Biochemist: The target is a bacterial phosphoribosyltransferase family protein: MYLNGVEPGDRVVIVDDLISTGGTLIGLVEAVRRAGAHVEQIVCVAEKADYAGVERVRDATGLDVTTLVRVSVAGDMSRVLDVNY

The starting design is a 93-residue minibinder: SRPVVIFRGFLRPIREIFGFEGLSDEEVKEKLKELAKDEKLKKKKIKERVKEFKKKHPNISKKDIKKFVIAFFDIVLSIFKAIQSGELKPIFQ

Co-folded model of the target and the binder:
């Protein structure tokens, strides 16, 4: 993953629109840490609750992901579960 | 230690929540600068977005939509205010 402009010692906040499995966020956190910077917060607008991405990011990185809305995609249906903010 | 914000998806969440679909990146940034300086304009825009999201999401209470929109506006506008002052470096991913 290519991170232009992150420098050692940076205090980083990540803002994203959606978390599903969390794999992309885990990769981004690892890249920020490899650059010598610190991730202080991750904010996502929406969480696909069925994919357990928030749990997976916490397990892999130790960081909580703040989500503003949780949605369900059980089967072919999407459903808002709650608003978390 | 330098504070940095990384925006994934460029400005897509901002476009969706602020109602700036179809605007260029430069237009979005200018609109955000205006909202960060003008509390009256901010409150007016929040009311507009709450009404629009209630139409799109009739199963979510207006109270919860309002909390979400206010929180997102406050976070994003604080970030852009800090960018304008040079206190925060943006990276657009």
């Amino acid at each position: 993953m290519y991170l232009n402009g992150v420098e050692p010692g940076d205090r980083v906040v990540i803002v994203d629109d959606l978390i599903s499995t969390g794999g992309t966020l885990i990769g981004l956190v690892e890249a920020v840490r490899r650059a010598g910077a610190h991730v202080e917060q991750i904010v996502c607008v929406a969480e696909k609750a069925d994919y357990a991405g928030v749990e997976r990011v916490r397990d892999a990185t130790g960081l909580d992901v703040t989500t503003l809305v949780r949605v369900s995609v059980a089967g072919d249906m999407s459903r808002v579960l709650d608003v978390n903010y | 230690s330098r504070p940095v914000v990384i925006f994934r998806g460029f400005l897509r969440p901002i476009r969706e929540i602020f109602g700036f679909e179809g605007l260029s990146d430069e237009e979005v940034k200018e609109k955000l600068k205006e909202l960060a300086k003008d509390e009256k304009l901010k409150k007016k825009k929040i009311k507009e977005r709450v009404k629009e999201f209630k139409k799109k999401h009739p199963n979510i209470s207006k109270k919860d939509i309002k909390k979400f929109v206010i929180a997102f506006f406050d976070i994003v506008l604080s970030i852009f205010k800090a960018i304008q002052s040079g206190e925060l470096k943006p990276i657009f991913q």

How do they meet?

Structural biologist: The binder's first strand pairs with a target strand through backbone hydrogen bonds to Arg11, Val13 and Val15. Its fourth helix lies against the target's hydrophobic Val45, Leu68 and Tyr85. Binder Arg2 forms salt bridges with target Glu7 and Asp10, while binder Arg8 and Arg12 pair with target Asp16 and Asp17, respectively. All structures and changes in binding here are predicted, not measured.

Biochemist: What does the first step, I6K/F72L, do?

Structural biologist: It is expected to reduce affinity, so the start remains the running best. Originally, binder Ile6 touches target Val12, and binder Phe72 meets target Val45 and Leu68. The variant cannot be placed reliably. A charge in a hydrophobic spot or the loss of a ring could be responsible.

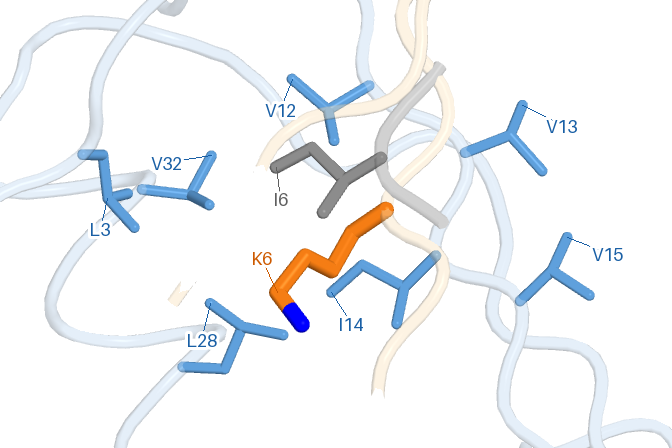
I6K, with the old side chain gray, the new one orange, and target residues including Val12, Ile14 and Leu28 blue. The close-ups each come from a single predicted structure, whose polar contacts are dashed; the description keeps to bonds found in a majority of the models.

Biochemist: And R2G/I17T?

Structural biologist: Predicted affinity stays about level, and the pair is not kept. Glycine cannot make binder Arg2's salt bridges, while binder Ile17 only grazes target Val45 to begin with. Those bridges may be dispensable, though the variant's binding geometry is uncertain.

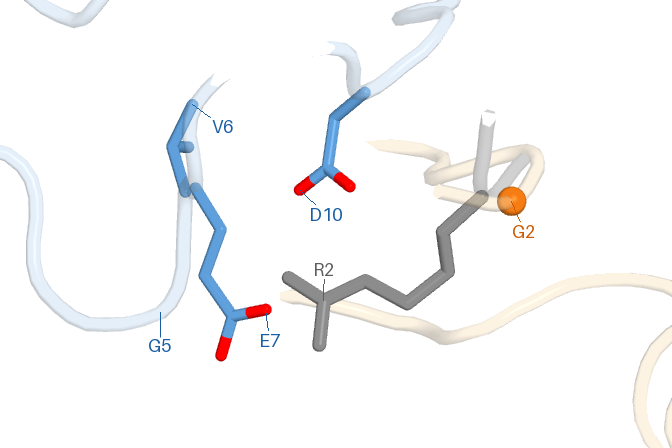
R2G beside target Gly5, Val6, Glu7 and Asp10.

Biochemist: What about F7L/I60V?

Structural biologist: This pair is expected to enhance affinity and becomes the running best. Binder Leu7 keeps phenylalanine's contact with target Val15, and binder position 60 switches from target Val80 to Met77. The binder's Ile6 also gains target Ile14 and Leu28, and its Pro13 gains target Val45. The strand may settle more closely, but this step cannot separate the two mutations.

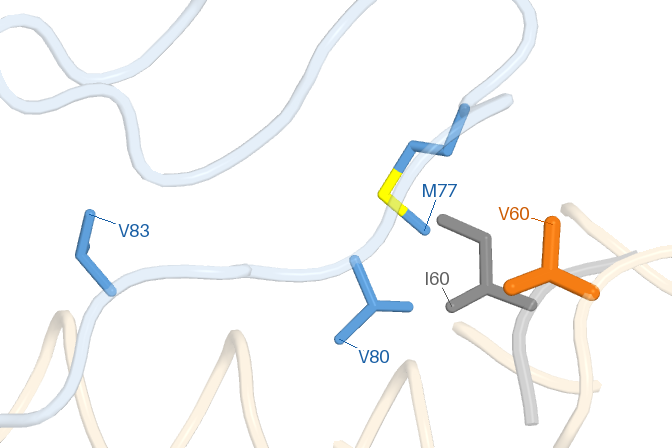
I60V with target Met77, Val80 and Val83.

Biochemist: How does G9N fare?

Structural biologist: It is expected to enhance affinity, and it is carried forward. Binder Gly9 only brushes target Asp17; asparagine lightly touches both Asp16 and Asp17. Binder Val5 also gains packing against target Val13. Replacing a flexible glycine may steady the loop, since such faint direct contacts explain little.

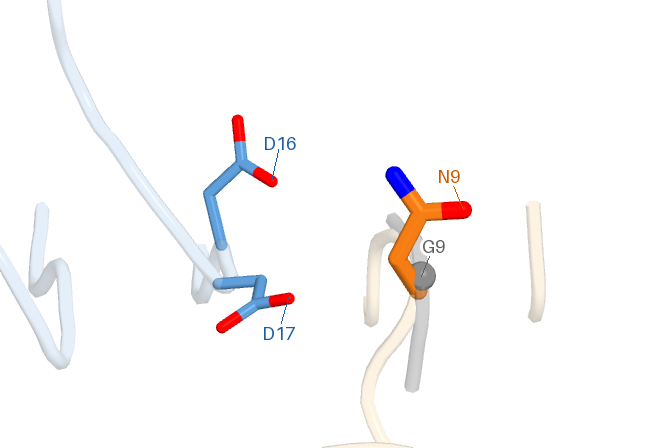
G9N near target Asp16 and Asp17.

Biochemist: What happens with R12L?

Structural biologist: Reduced affinity is predicted, so arginine stays. Binder Arg12 forms a salt bridge with target Asp17, whereas leucine finds no lasting partner. Binder Asn9 now rests against that aspartate, but a neutral side chain apparently cannot replace the charge pair.

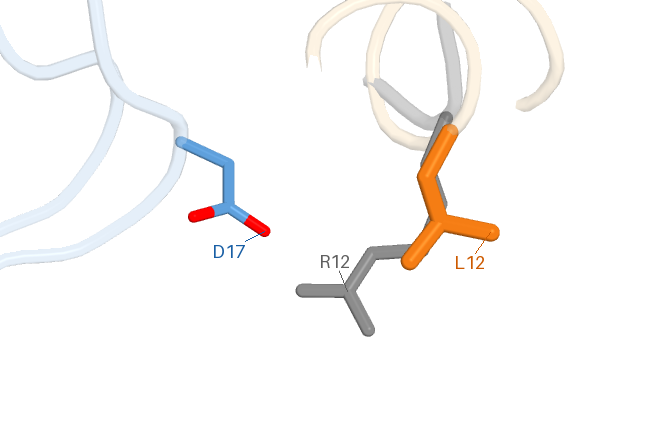
R12L beside target Asp17.

Biochemist: And P13I/A71R?

Structural biologist: Expected affinity hardly moves, and the running best stands. Binder Ile13 touches target Asp17 and Val45 as proline does. Binder Arg71 keeps alanine's contact with target Tyr85 and adds Leu68. Binder Asn9 gains a hydrogen bond to target Asp17 while binder Ser1 loses one to target Arg11, so gains and losses may cancel.

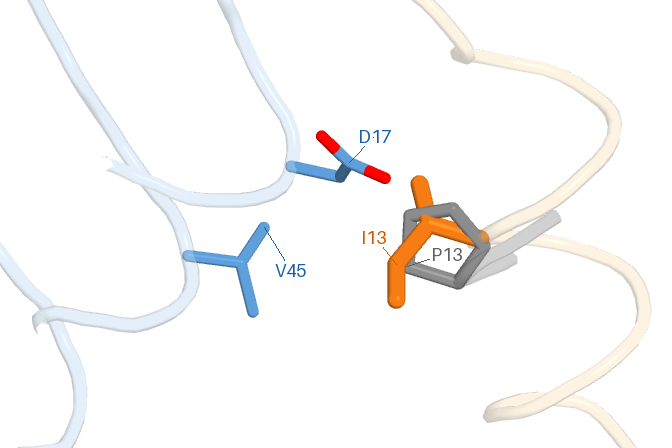
P13I with target Asp17 and Val45.

Biochemist: What does R2H do?

Structural biologist: It leaves predicted affinity about the same and is not adopted. Binder His2 loses arginine's salt bridges to target Glu7 and Asp10 but retains the backbone pairing with target Arg11. As with glycine earlier, the charge here seems to matter little.

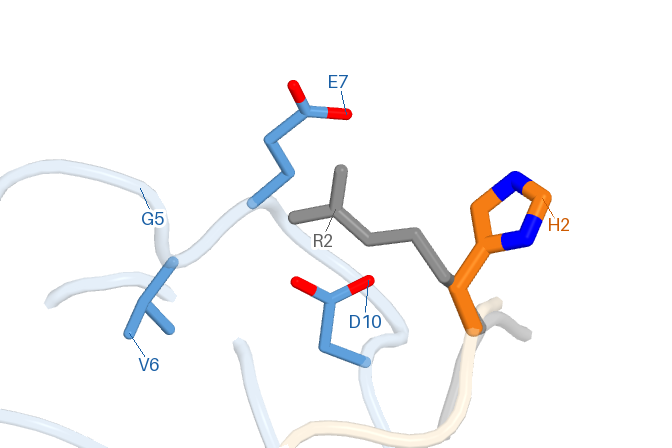
R2H near target Gly5, Val6, Glu7 and Asp10.

Biochemist: How about P3I/L7E?

Structural biologist: That is expected to reduce affinity sharply, and both are dropped. Binder Ile3 leans on target Arg11, which proline scarcely reaches. Binder Glu7 still meets target Val15, but brings a carboxylate to a hydrophobic surface. Stripping water from that charge is a plausible cost, although losing the proline may contribute.

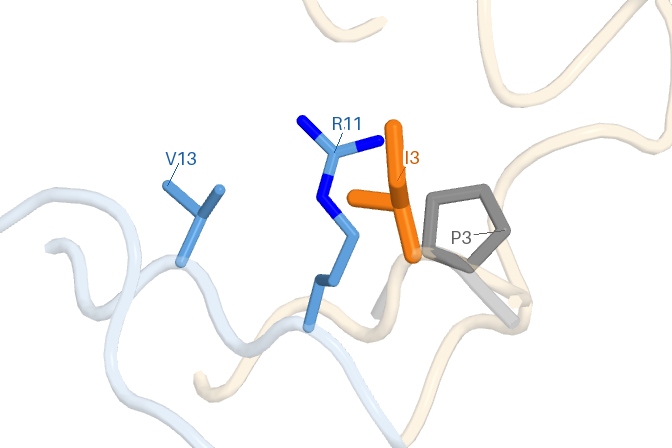
P3I beside target Arg11 and Val13.

Biochemist: And R8Y/K89T?

Structural biologist: No clear change in affinity is predicted, so neither is kept. Binder Tyr8 gives up the salt bridge to target Asp16 and the backbone bond to Asp17, but packs against target Thr24 and Leu28. Binder Thr89 loses lysine's hydrogen bond to target Gly5. New packing may offset the lost polar contacts.

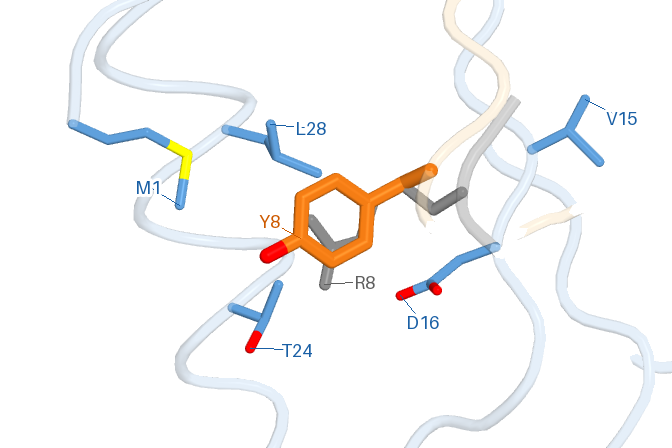
R8Y with target Val15, Asp16, Thr24 and Leu28.

Biochemist: What comes of I75L?

Structural biologist: Enhanced affinity is expected, making this the running best. Binder Ile75 sits against target Leu68, while leucine only skims target Val43 and Leu68, so the contacts do not explain the gain. Leucine generally suits a helix better than β-branched isoleucine, which may help.

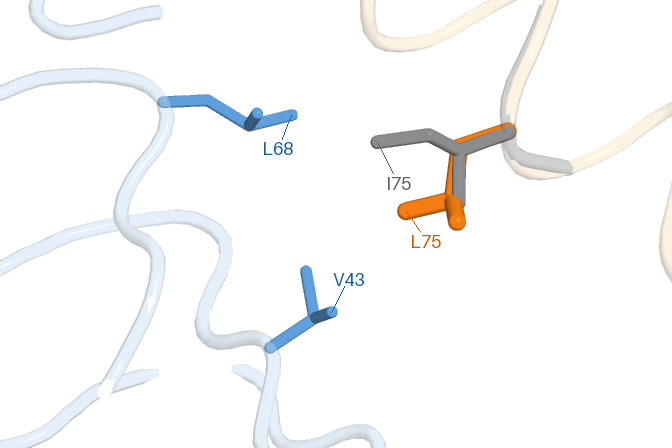
I75L near target Val43 and Leu68.

Biochemist: What about L75K/Q93F?

Structural biologist: The pair is expected to reduce affinity greatly and is discarded. Binder Lys75 loses leucine's light contacts, although binder Phe93 packs against target Leu3 and Leu28, which glutamine only grazes. A charge near a hydrophobic patch could be the problem, but I cannot exclude the bulky ring.

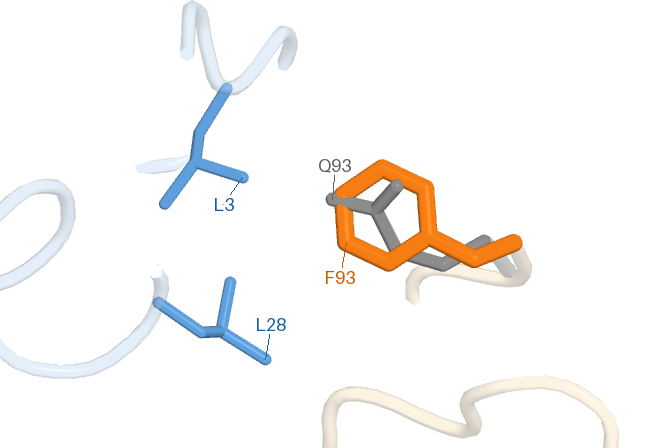
Q93F beside target Leu3 and Leu28.

Biochemist: And P13F?

Structural biologist: Predicted affinity falls, so proline stays. Both binder residues touch target Asp17 and Val45, leaving no obvious explanation in the contacts. Since isoleucine is tolerated alongside A71R, the ring's bulk may matter more than the loss of proline.

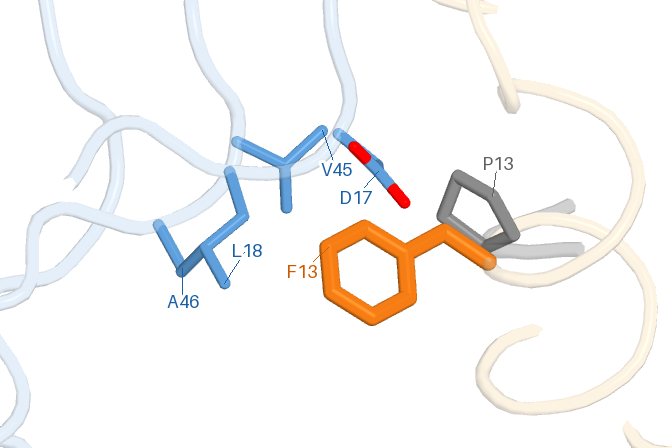
P13F with target Asp17, Leu18, Val45 and Ala46.

Biochemist: What does L7F do?

Structural biologist: Restoring phenylalanine is expected to reduce affinity, and leucine is retained. Either touches target Val15, but with the ring, binder Ile6 loses target Ile14 and Leu28, the contacts it gains with F7L/I60V. This isolates position 7 and suggests that leucine lets its neighbour pack more fully.

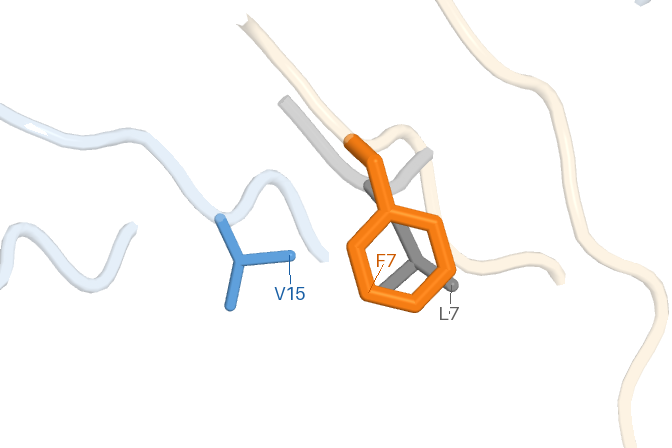
L7F beside target Val15.

Biochemist: How does I6M/P13H fare?

Structural biologist: A large reduction in affinity is predicted, leaving the running best unchanged. Binder Met6 keeps isoleucine's partners and backbone bonds, while binder His13 holds target Asp17 but loses Val45. That loss, histidine's ring or methionine's weaker preference for strands could each contribute.

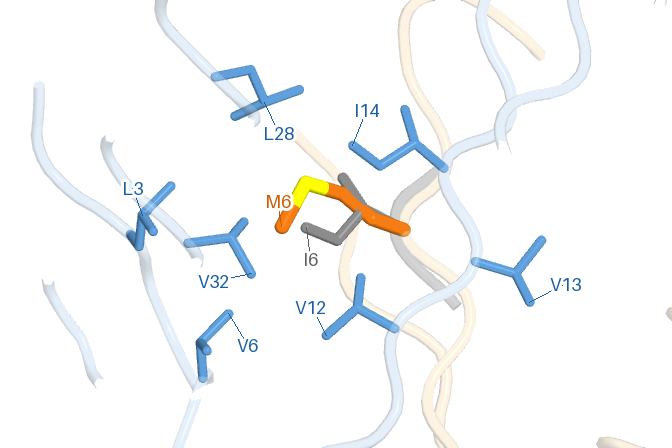
I6M among target residues including Val12, Ile14 and Leu28.

Biochemist: And A71W?

Structural biologist: It is expected to reduce affinity substantially and is set aside. Binder Ala71 by now hardly reaches target Leu68, whereas tryptophan packs against it. Added contact does not explain a loss; perhaps the large indole fits only with strain.

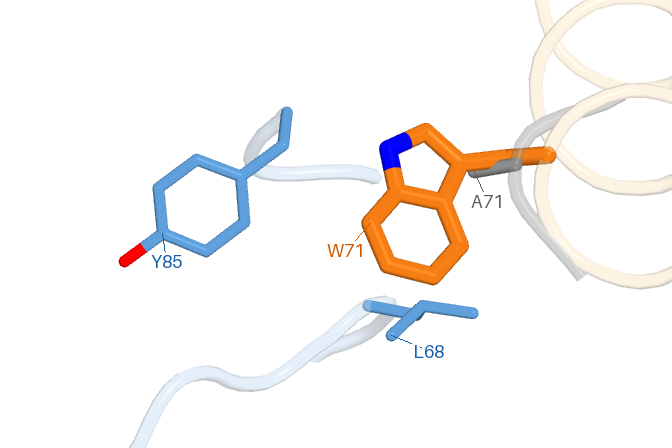
A71W with target Leu68 and Tyr85.

Biochemist: What happens with V5I/L75V?

Structural biologist: Expected affinity drops, so neither is carried forward. Binder Ile5 touches target Val13 and Val15 more fully than valine. Binder Val75 trades leucine's faint contacts for packing against target Val83 and Tyr85. The contacts offer no clear cause, but β-branching in the helix would fit the earlier preference for leucine over isoleucine.

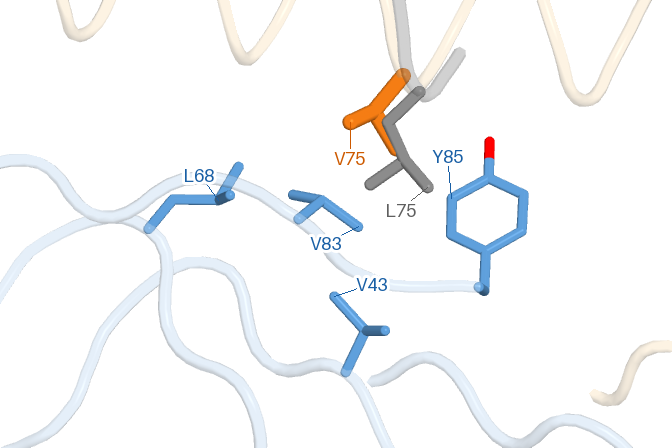
L75V near target Val43, Leu68, Val83 and Tyr85.

Biochemist: How about A71F/Q93L?

Structural biologist: Together they are expected to enhance affinity, and both are kept. Binder Phe71 spans target Leu68, Val83 and Tyr85, where alanine only brushes Leu68, although binder Phe72 loses that leucine. Binder Leu93 turns glutamine's glancing contacts with target Leu3 and Leu28 into packing. Both plausibly cover hydrophobic surface with less bulk than the earlier Trp71 and Phe93, but neither can take sole credit.

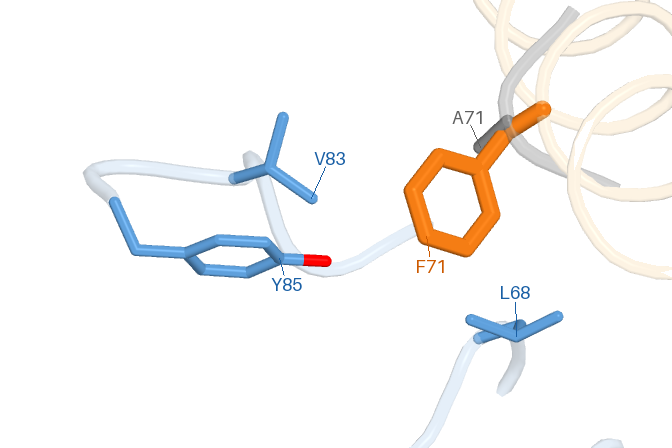
A71F with target Leu68, Val83 and Tyr85.

Biochemist: Which design is best overall?

Structural biologist: The one carrying F7L/G9N/I60V/A71F/I75L/Q93L, with a confidently modelled interface and far better predicted affinity than the start: SRPVVILRNFLRPIREIFGFEGLSDEEVKEKLKELAKDEKLKKKKIKERVKEFKKKHPNVSKKDIKKFVIFFFDLVLSIFKAIQSGELKPIFL

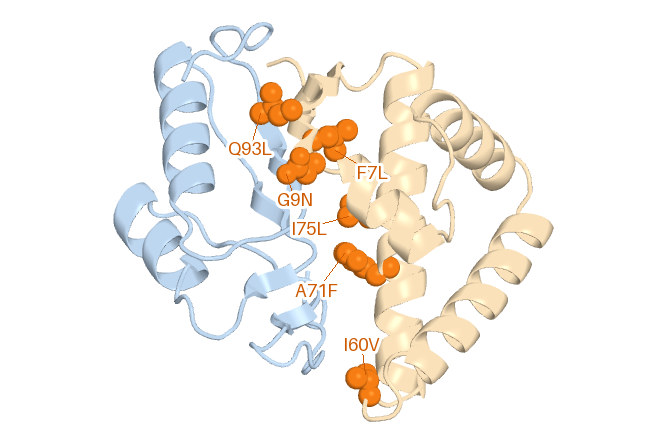
The final complex, with the target pale blue, the binder pale orange and side chains that differ from the start as orange spheres.

Biochemist: So what does this target want from a binder?

Structural biologist: The predictions favor a strand whose backbone pairs along target Arg11 to Asp17, with binder Ile6 against target Val12, Ile14 and Leu28, and leucine rather than phenylalanine at binder position 7. Near target Asp16 and Asp17, they favor the binder's polar Asn9, positive Arg12 and compact Pro13. The charges at binder positions 2 and 8 appear more replaceable.

On the binder's fourth helix, Phe68, Phe71 and Phe72 cover the hydrophobic patch around target Val45, Leu68 and Tyr85, with leucine preferred at binder position 75. Binder Leu93 covers target Leu3 and Leu28.

In the binder, the predictions argue against losing Arg12, or placing phenylalanine at 13 or tryptophan at 71. Charges at 6, 7 and 75 also look unfavorable, though that evidence comes only from paired mutations. Extra contact alone does not ensure better predicted affinity; size and chemistry have to suit the spot.